# Mutating a minibinder against dTDP-4-dehydrorhamnose 3,5-epimerase

The target is bacterial dTDP-4-dehydrorhamnose 3,5-epimerase.

Target sequence: MTLSICEEGARGLKSGAALVKDRQTVLPGGEPISPRITGVVVHRRPLQEDERGELMEIYSPEWGIHSQPLVYAYFVSIRPGRVKGWVLHKLQDDRLFFLRGVIRIALFDDRPDSHTYRMLNVFVMSERNRGLVIIPKGVFHALKNIGTDDASFINLPSRPYNHADPDKYRLAVKNDLIPFAFADGSGA

Starting binder: MKTKEEYEPIAEIEASAKDVKEAFDIALEILDEINAHPKKNGLLVMRPKGDNYVFSVYNIRYIN

A model of the two together, with the target as the first chain:
Amino acid sequence: MTLSICEEGARGLKSGAALVKDRQTVLPGGEPISPRITGVVVHRRPLQEDERGELMEIYSPEWGIHSQPLVYAYFVSIRPGRVKGWVLHKLQDDRLFFLRGVIRIALFDDRPDSHTYRMLNVFVMSERNRGLVIIPKGVFHALKNIGTDDASFINLPSRPYNHADPDKYRLAVKNDLIPFAFADGSGA
Amino acid sequence: MKTKEEYEPIAEIEASAKDVKEAFDIALEILDEINAHPKKNGLLVMRPKGDNYVFSVYNIRYIN
């Protein structure tokens, strides 16, 4: 199937149901309902730049975007075209700061009690769109480097890694729950 | 300084798919089209609806 989408709407999709009724849902306080999976946050800070380089803040508990302080950190890189995922945590939240390159992020809500249960969110973070992405426990994530160079992020999980009993659950590339949509089967 | 996200709806469609894998393939094709437009900061949302899937596409704008 081949699809083409423009500013005026989606064209070339399999279905002719391109025009769905308007939504008018707002929260009782007048705030619009976020299309993101419940608990997923994308937080951006100002980029400070001068002749010497760049500075961007990554995380502070004082920002009110998550309840836990910094307790653990690690660096991850992904080579061009490769995928890390699908991954789920049962105890930790992930707080991923996308530093370099272009990464496509797919999130799938596997929390049965969530208002966004079985919702998929897909978006891109890059060095031109740097920010911190908070991924709650129980939400699957898969990350693909869709650029031509190595891509990288820093993870600031809400709990230290337990080497004796890791809080990490993976789906095989071929599975019946979430088929892996990224090419070549390099996930996990 | 606090940055708010505004979600500009671009499209919403409902489509059948034989399984979640086909639905994901549709989602990825939509996202590839969005990302071919350098002025777009796209968010694709897919959710189940009965035997179908609903695909919603937003452009994300940051408001100071």

All structures and effects on binding here are computed predictions, not measurements.

## Round 1: K21->Y, V45->I

Problem: Binder helix residue K21 rests on target P179, and strand residue V45 on target P35 and M119. Would this variant outcompete its parent, the starting design?

Solution: No, it is predicted to lose, so the parent stays. Y21 adds target A181 and I45 adds target N121, while binder I13 leaves target A18. These contacts do not clearly explain the decline.

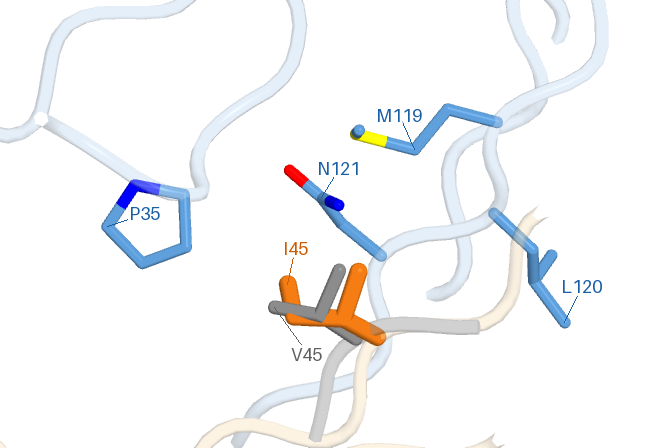
V45->I beside target P35, M119 and N121, with the old side chain gray, the new orange and the target blue. The close-ups each come from a single predicted structure, whose polar contacts are dashed; some don't hold up in repeat predictions, and the text doesn't count them.

## Round 2: H37->I, P48->F, I60->W

Problem: Binder loop residue H37 has no stable contact, P48 meets target R118, and I60 grazes target R36. What happens to affinity when all three change?

Solution: Predicted affinity falls sharply, and the parent stays. No reliable pose emerges, leaving the cause unclear.

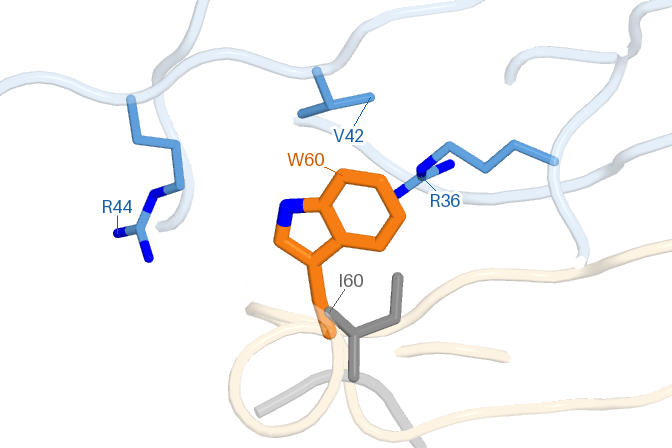
I60->W laid onto the parent's pose, near target R36, V42 and R44.

## Round 3: E5->Y, E14->T, L43->F

Problem: On the binder's strands, E5 forms a salt bridge with target R36, E14 has no lasting partner, and L43 lies against target P35, N121 and F123. Which verdict describes the predicted effect on binding?

Solution: Decline. The parent stays. Y5 trades the salt bridge for hydrogen bonds to the target backbone at V42 and H43. F43 keeps the same neighbours, but the pose shifts and binder N41 loses its hydrogen bond to target N129, possibly because the ring needs more room.

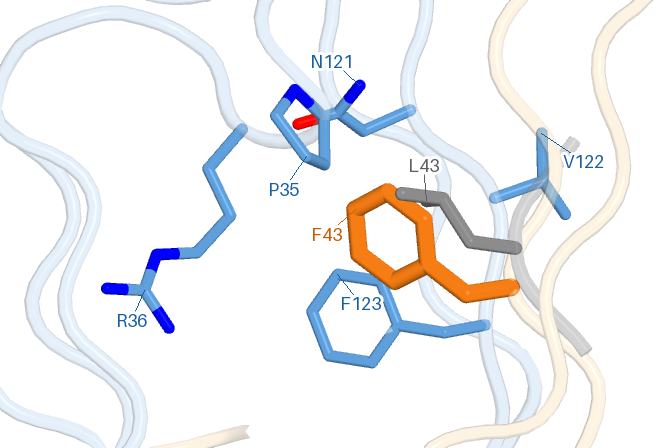
L43->F among target P35, N121 and F123.

## Round 4: E22->Y, F24->P, N41->L

Problem: Binder E22 has no stable contact, F24 nestles among target W86, F108, L120 and I178, and N41 hydrogen-bonds to target N129. Are the mutations good or bad for binding?

Solution: Bad, by prediction, so the parent stays. The binder docks differently, with Y22 on target F75, L41 skimming target P61 and E62, and P24 disengaged. Proline removes an aromatic ring and may distort the helix, though its effect is not isolated.

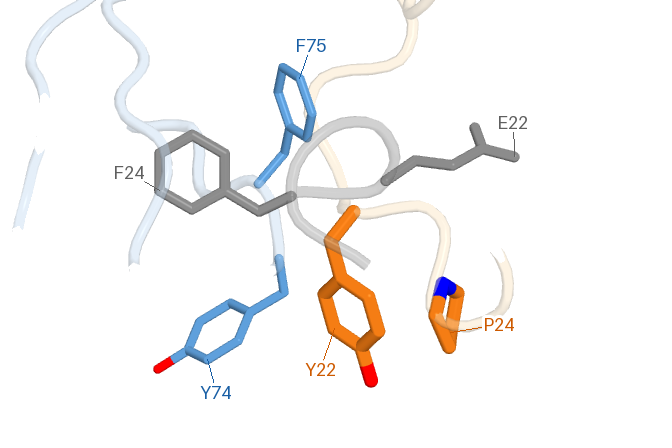
F24->P and E22->Y near target Y74 and F75, with the parent laid onto the new pose.

## Round 5: K2->A, P9->L

Problem: Neither K2, in a binder loop, nor P9, in the first strand, holds a target contact. How does the variant compare with the parent?

Solution: It is predicted to bind better and becomes the parent. A2 only brushes target H43, R44 and R45, and L9 grazes target R23. Replacing proline may help by regularizing the strand, but either mutation could be responsible.

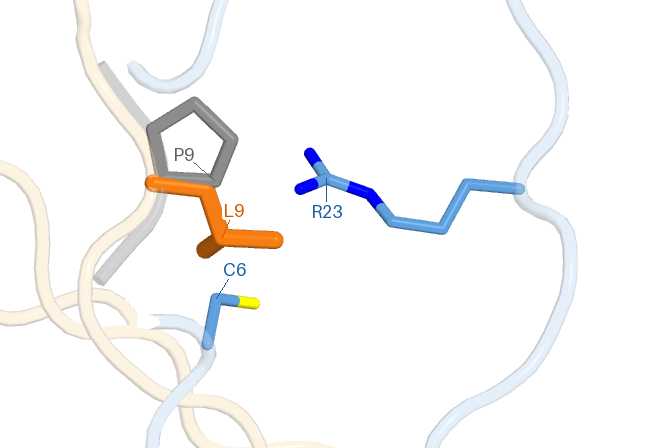
P9->L near target C6 and R23.

## Round 6: L28->Y, G42->V

Problem: Binder helix residue L28 grazes target A181, and strand residue G42 skims target V122 and F123. Would the variant outcompete the parent?

Solution: Plausibly not; they look evenly matched in prediction, and the parent stays. Y28 lies against target A181 and F182, hydrogen-bonding to the latter's backbone, while V42 makes only light contact. The added contacts bring no evident advantage.

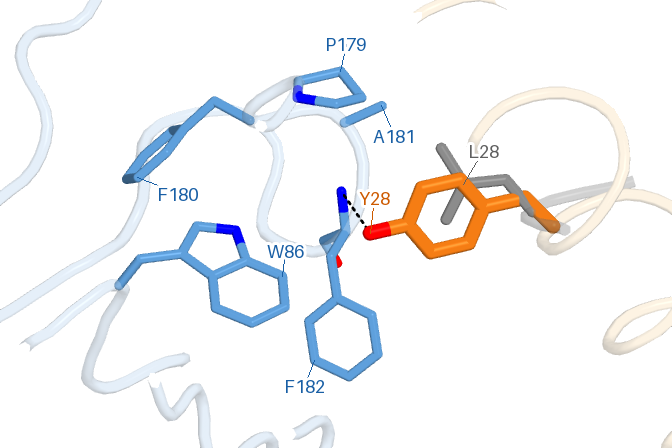
L28->Y near target W86, A181 and F182.

## Round 7: I10->K, E12->Y, Y58->L

Problem: On the binder's strands, I10 brushes target I5, E12 pairs with target R23, and Y58 rests on target P35. What happens to affinity?

Solution: Computed affinity falls steeply, and the parent stays. The variant cannot be placed reliably. Losing both a salt bridge and a ring against proline is one possible cause.

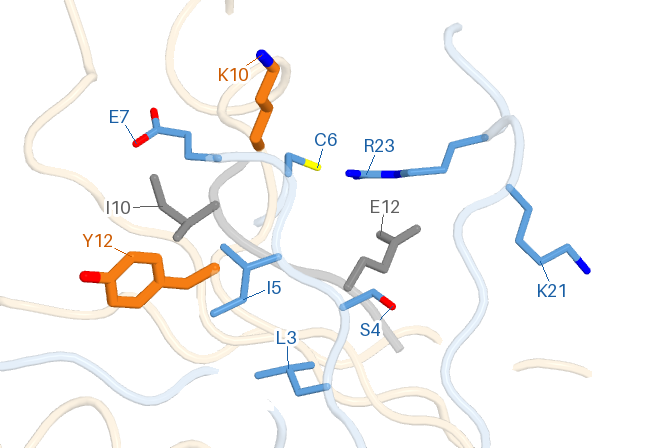
E12->Y and I10->K laid onto the parent's pose, near target I5, C6 and R23.

## Round 8: E5->Y, I10->V, I63->V

Problem: Binder E5 pairs with target R36, I10 grazes target I5, and I63 has no stable contact. What is the predicted consequence for binding?

Solution: Improvement. This becomes the parent. In a shifted pose, Y5 meets target V42 and bonds to its backbone, while V10 forms a backbone hydrogen bond with target C6. Binder T3 gains a bond to target H43 and binder D32 a salt bridge to target R104, although binder F24 loses packing. Since E5->Y also appears in round 3, the new strand pairing may matter more.

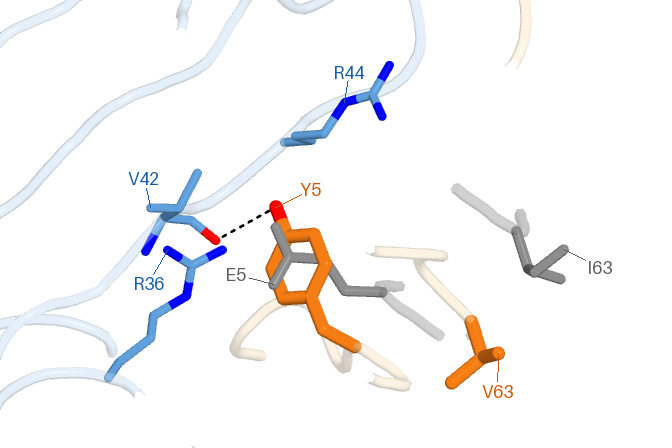
E5->Y and I63->V, with target R36, V42 and R44.

## Round 9: A2->K, Y5->V, N41->D

Problem: Binder A2 skims target H43 and I65, Y5 holds target V42, and N41 grazes target N129. Good or bad for binding?

Solution: Very bad, as modelled; the parent stays. D41 hydrogen-bonds to target N129, but K2 and V5 find no stable partners. The pose shifts and the links to target H43 and R104 disappear, which may outweigh binder F24's regained packing.

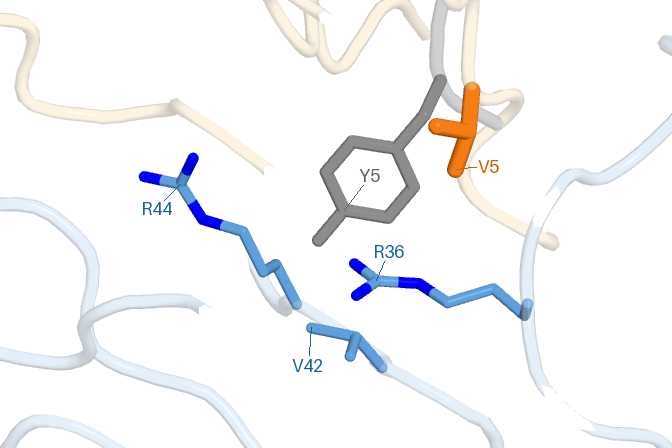
Y5->V, with target R36, V42 and R44.

## Round 10: A2->Q, L44->I, M46->W

Problem: Binder A2 skims target H43 and I65, while L44 and M46 pair backbone to backbone with target V122 and L120. How does the variant compare?

Solution: It is expected to bind worse, so the parent stays. The pairing survives, Q2 meets target I65, and W46 adds target F108. However, binder L31 and N35 leave target V122 and V124, suggesting that the reshaped strand side chains disturb the helix.

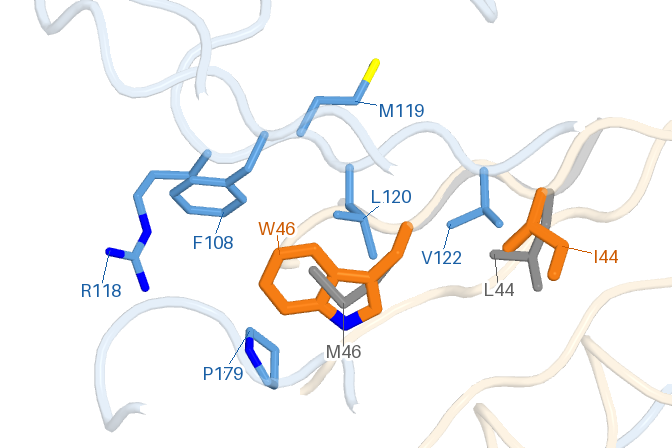
M46->W and L44->I beside target F108, L120, V122 and P179.

## Round 11: V10->N, L28->D, E33->M

Problem: Binder V10 bonds to target C6, L28 lies against target R104, and E33 has no lasting partner. Would this variant outcompete the parent?

Solution: Plausibly not; predicted binding is similar, and the parent stays. N10 keeps the bond, presumably because it uses only backbone atoms. D28 forms a salt bridge with target R104, as arginine offers a charged tip as well as a nonpolar stem.

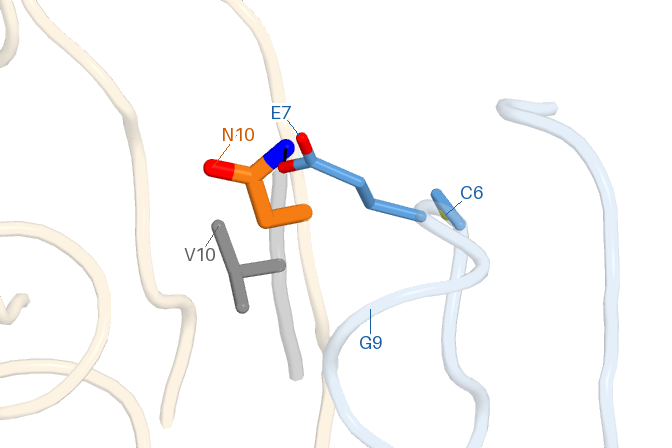
V10->N beside target C6, E7 and G9.

## Round 12: Y7->L, N41->Q, G42->I

Problem: Binder Y7 covers target S34 and P35 and hydrogen-bonds to target R36. N41 grazes target N129, and G42 skims target V122 and F123. What happens to affinity?

Solution: Predicted affinity drops greatly, and the parent stays. The binder sits differently, with L7 disengaged, Q41 on target E62, and I42 at target S60 and L70. Losing tyrosine's ring and hydroxyl may help unseat it.

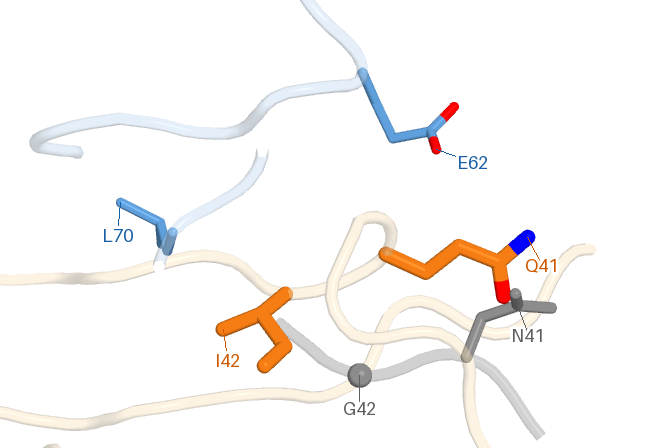
G42->I and N41->Q near target E62 and L70, with the parent laid onto the new pose.

## Round 13: I30->Y, V45->Y

Problem: Binder helix residue I30 has no stable contact, and V45 sits on target P35 and M119. What verdict sums up the predicted effect on binding?

Solution: Decline. The parent stays. Y30 reaches target I5 and Y45 keeps valine's partners, but binder T3 loses its bond to target H43 and binder Y5 its packing on target V42. With round 1, this hints at limited room around binder position 45.

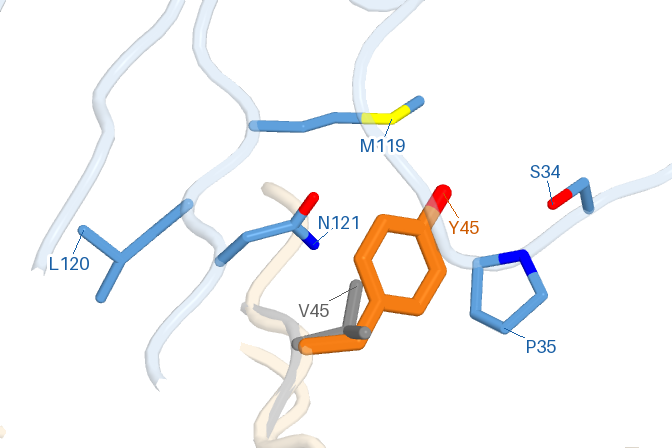
V45->Y beside target P35, M119 and N121.

## Round 14: T3->Y, Y7->P

Problem: Binder loop residue T3 hydrogen-bonds to target H43 and R44, while Y7 engages target S34, P35 and R36. Good or bad for binding?

Solution: Predicted to be very bad, so the parent stays. Y3 lies along target R44, R45 and P46, but P7 retains only target P35. The shifted pose loses links to target V42 and R104. Proline lacks a backbone NH and may disrupt the strand.

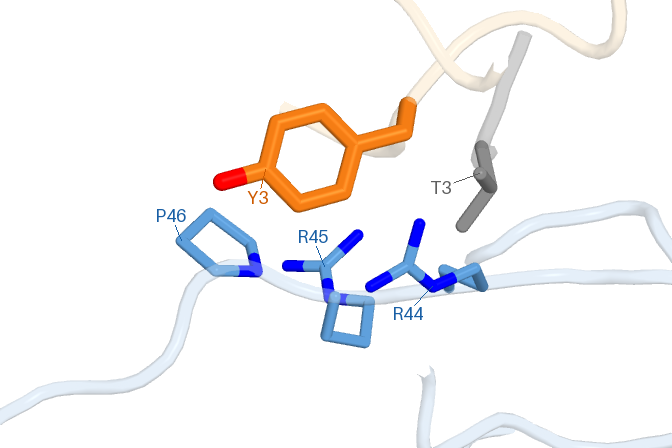
T3->Y near target R44, R45 and P46, with the parent laid onto the new pose.

## Round 15: Y7->L, V20->R, L31->H

Problem: Binder Y7 engages target S34, P35 and R36. On the binder helix, V20 meets target P179 and L31 meets target V122. How does the variant compare?

Solution: It is predicted to bind far worse; the parent stays. The pose shifts, L7 keeps only target P35, and H31 touches target R104, V122 and F123. R20 gains contacts but approaches target R118, so charge repulsion may compound the loss of tyrosine.

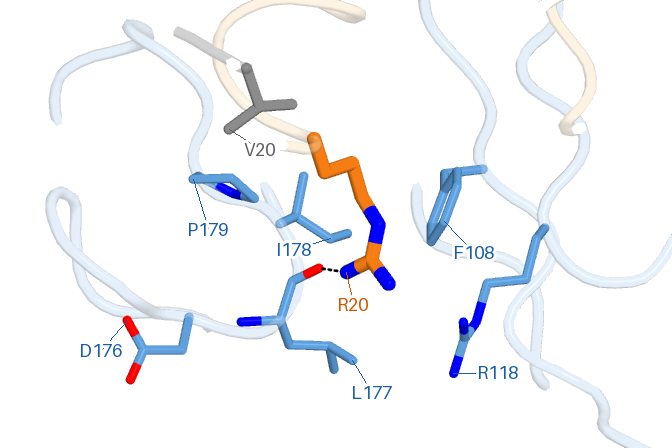
V20->R near target F108, R118, L177 and P179.

## Round 16: Y5->E, V20->A, L28->M

Problem: Binder Y5 holds target V42, V20 rests on target P179, and L28 on target R104. Would the variant outcompete the parent?

Solution: Yes, the prediction suggests it would, and it is kept. As the pose shifts, E5 regains the salt bridge to target R36, and M28 spans target R104 and V122. Binder A20, Y53 and F55 gather around target F180, perhaps because alanine leaves room for its ring. No single mutation can be credited.

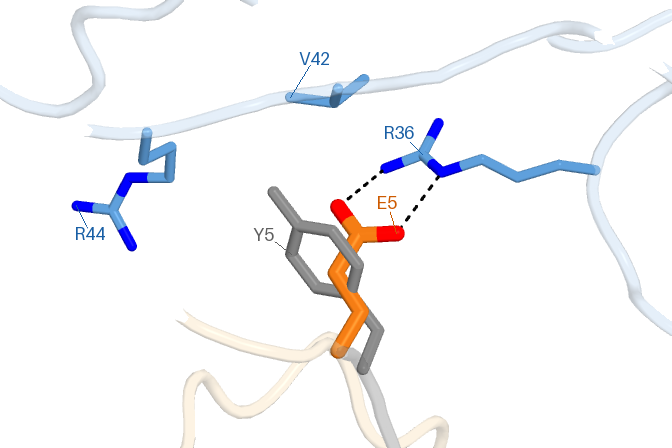
Y5->E beside target R36, V42 and R44.

## What this target wants

The round 16 design is best overall and is predicted to bind far better than the start. It carries K2->A, P9->L, I10->V, V20->A, L28->M and I63->V.

Final binder: MATKEEYELVAEIEASAKDAKEAFDIAMEILDEINAHPKKNGLLVMRPKGDNYVFSVYNIRYVN

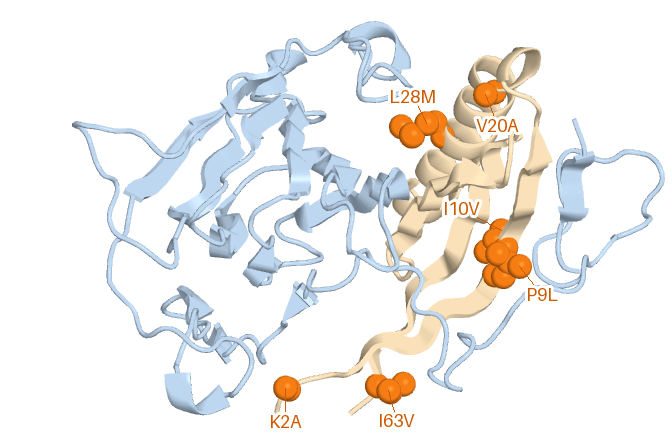
The final complex, with the target pale blue, the binder pale orange and side chains that differ from the start as orange spheres.

The predictions favor backbone pairing along two stretches: binder V10, E12 and E14 with target C6, S4 and T2, and binder L44 and M46 with target V122 and L120.

Side-chain preferences are inferred, since no mutation is tested alone. Around target P35, the predictions favor tyrosines at binder positions 7 and 58 and aliphatic residues at 43 and 45. Target F180 suits a hydrophobic pocket of binder A20, F24, M46, Y53 and F55. Acidic binder E5, E12 and D32 complement target R36, R23 and R104, and binder N41 hydrogen-bonds to target N129. Binder position 28 appears tolerant, and position 5 accepts tyrosine in some settings.

In the binder, the predictions favor keeping Y7 and N41, and avoiding proline at 7, 9 or 24, extra bulk at 43, 45 or 46, and positive charge near target R118.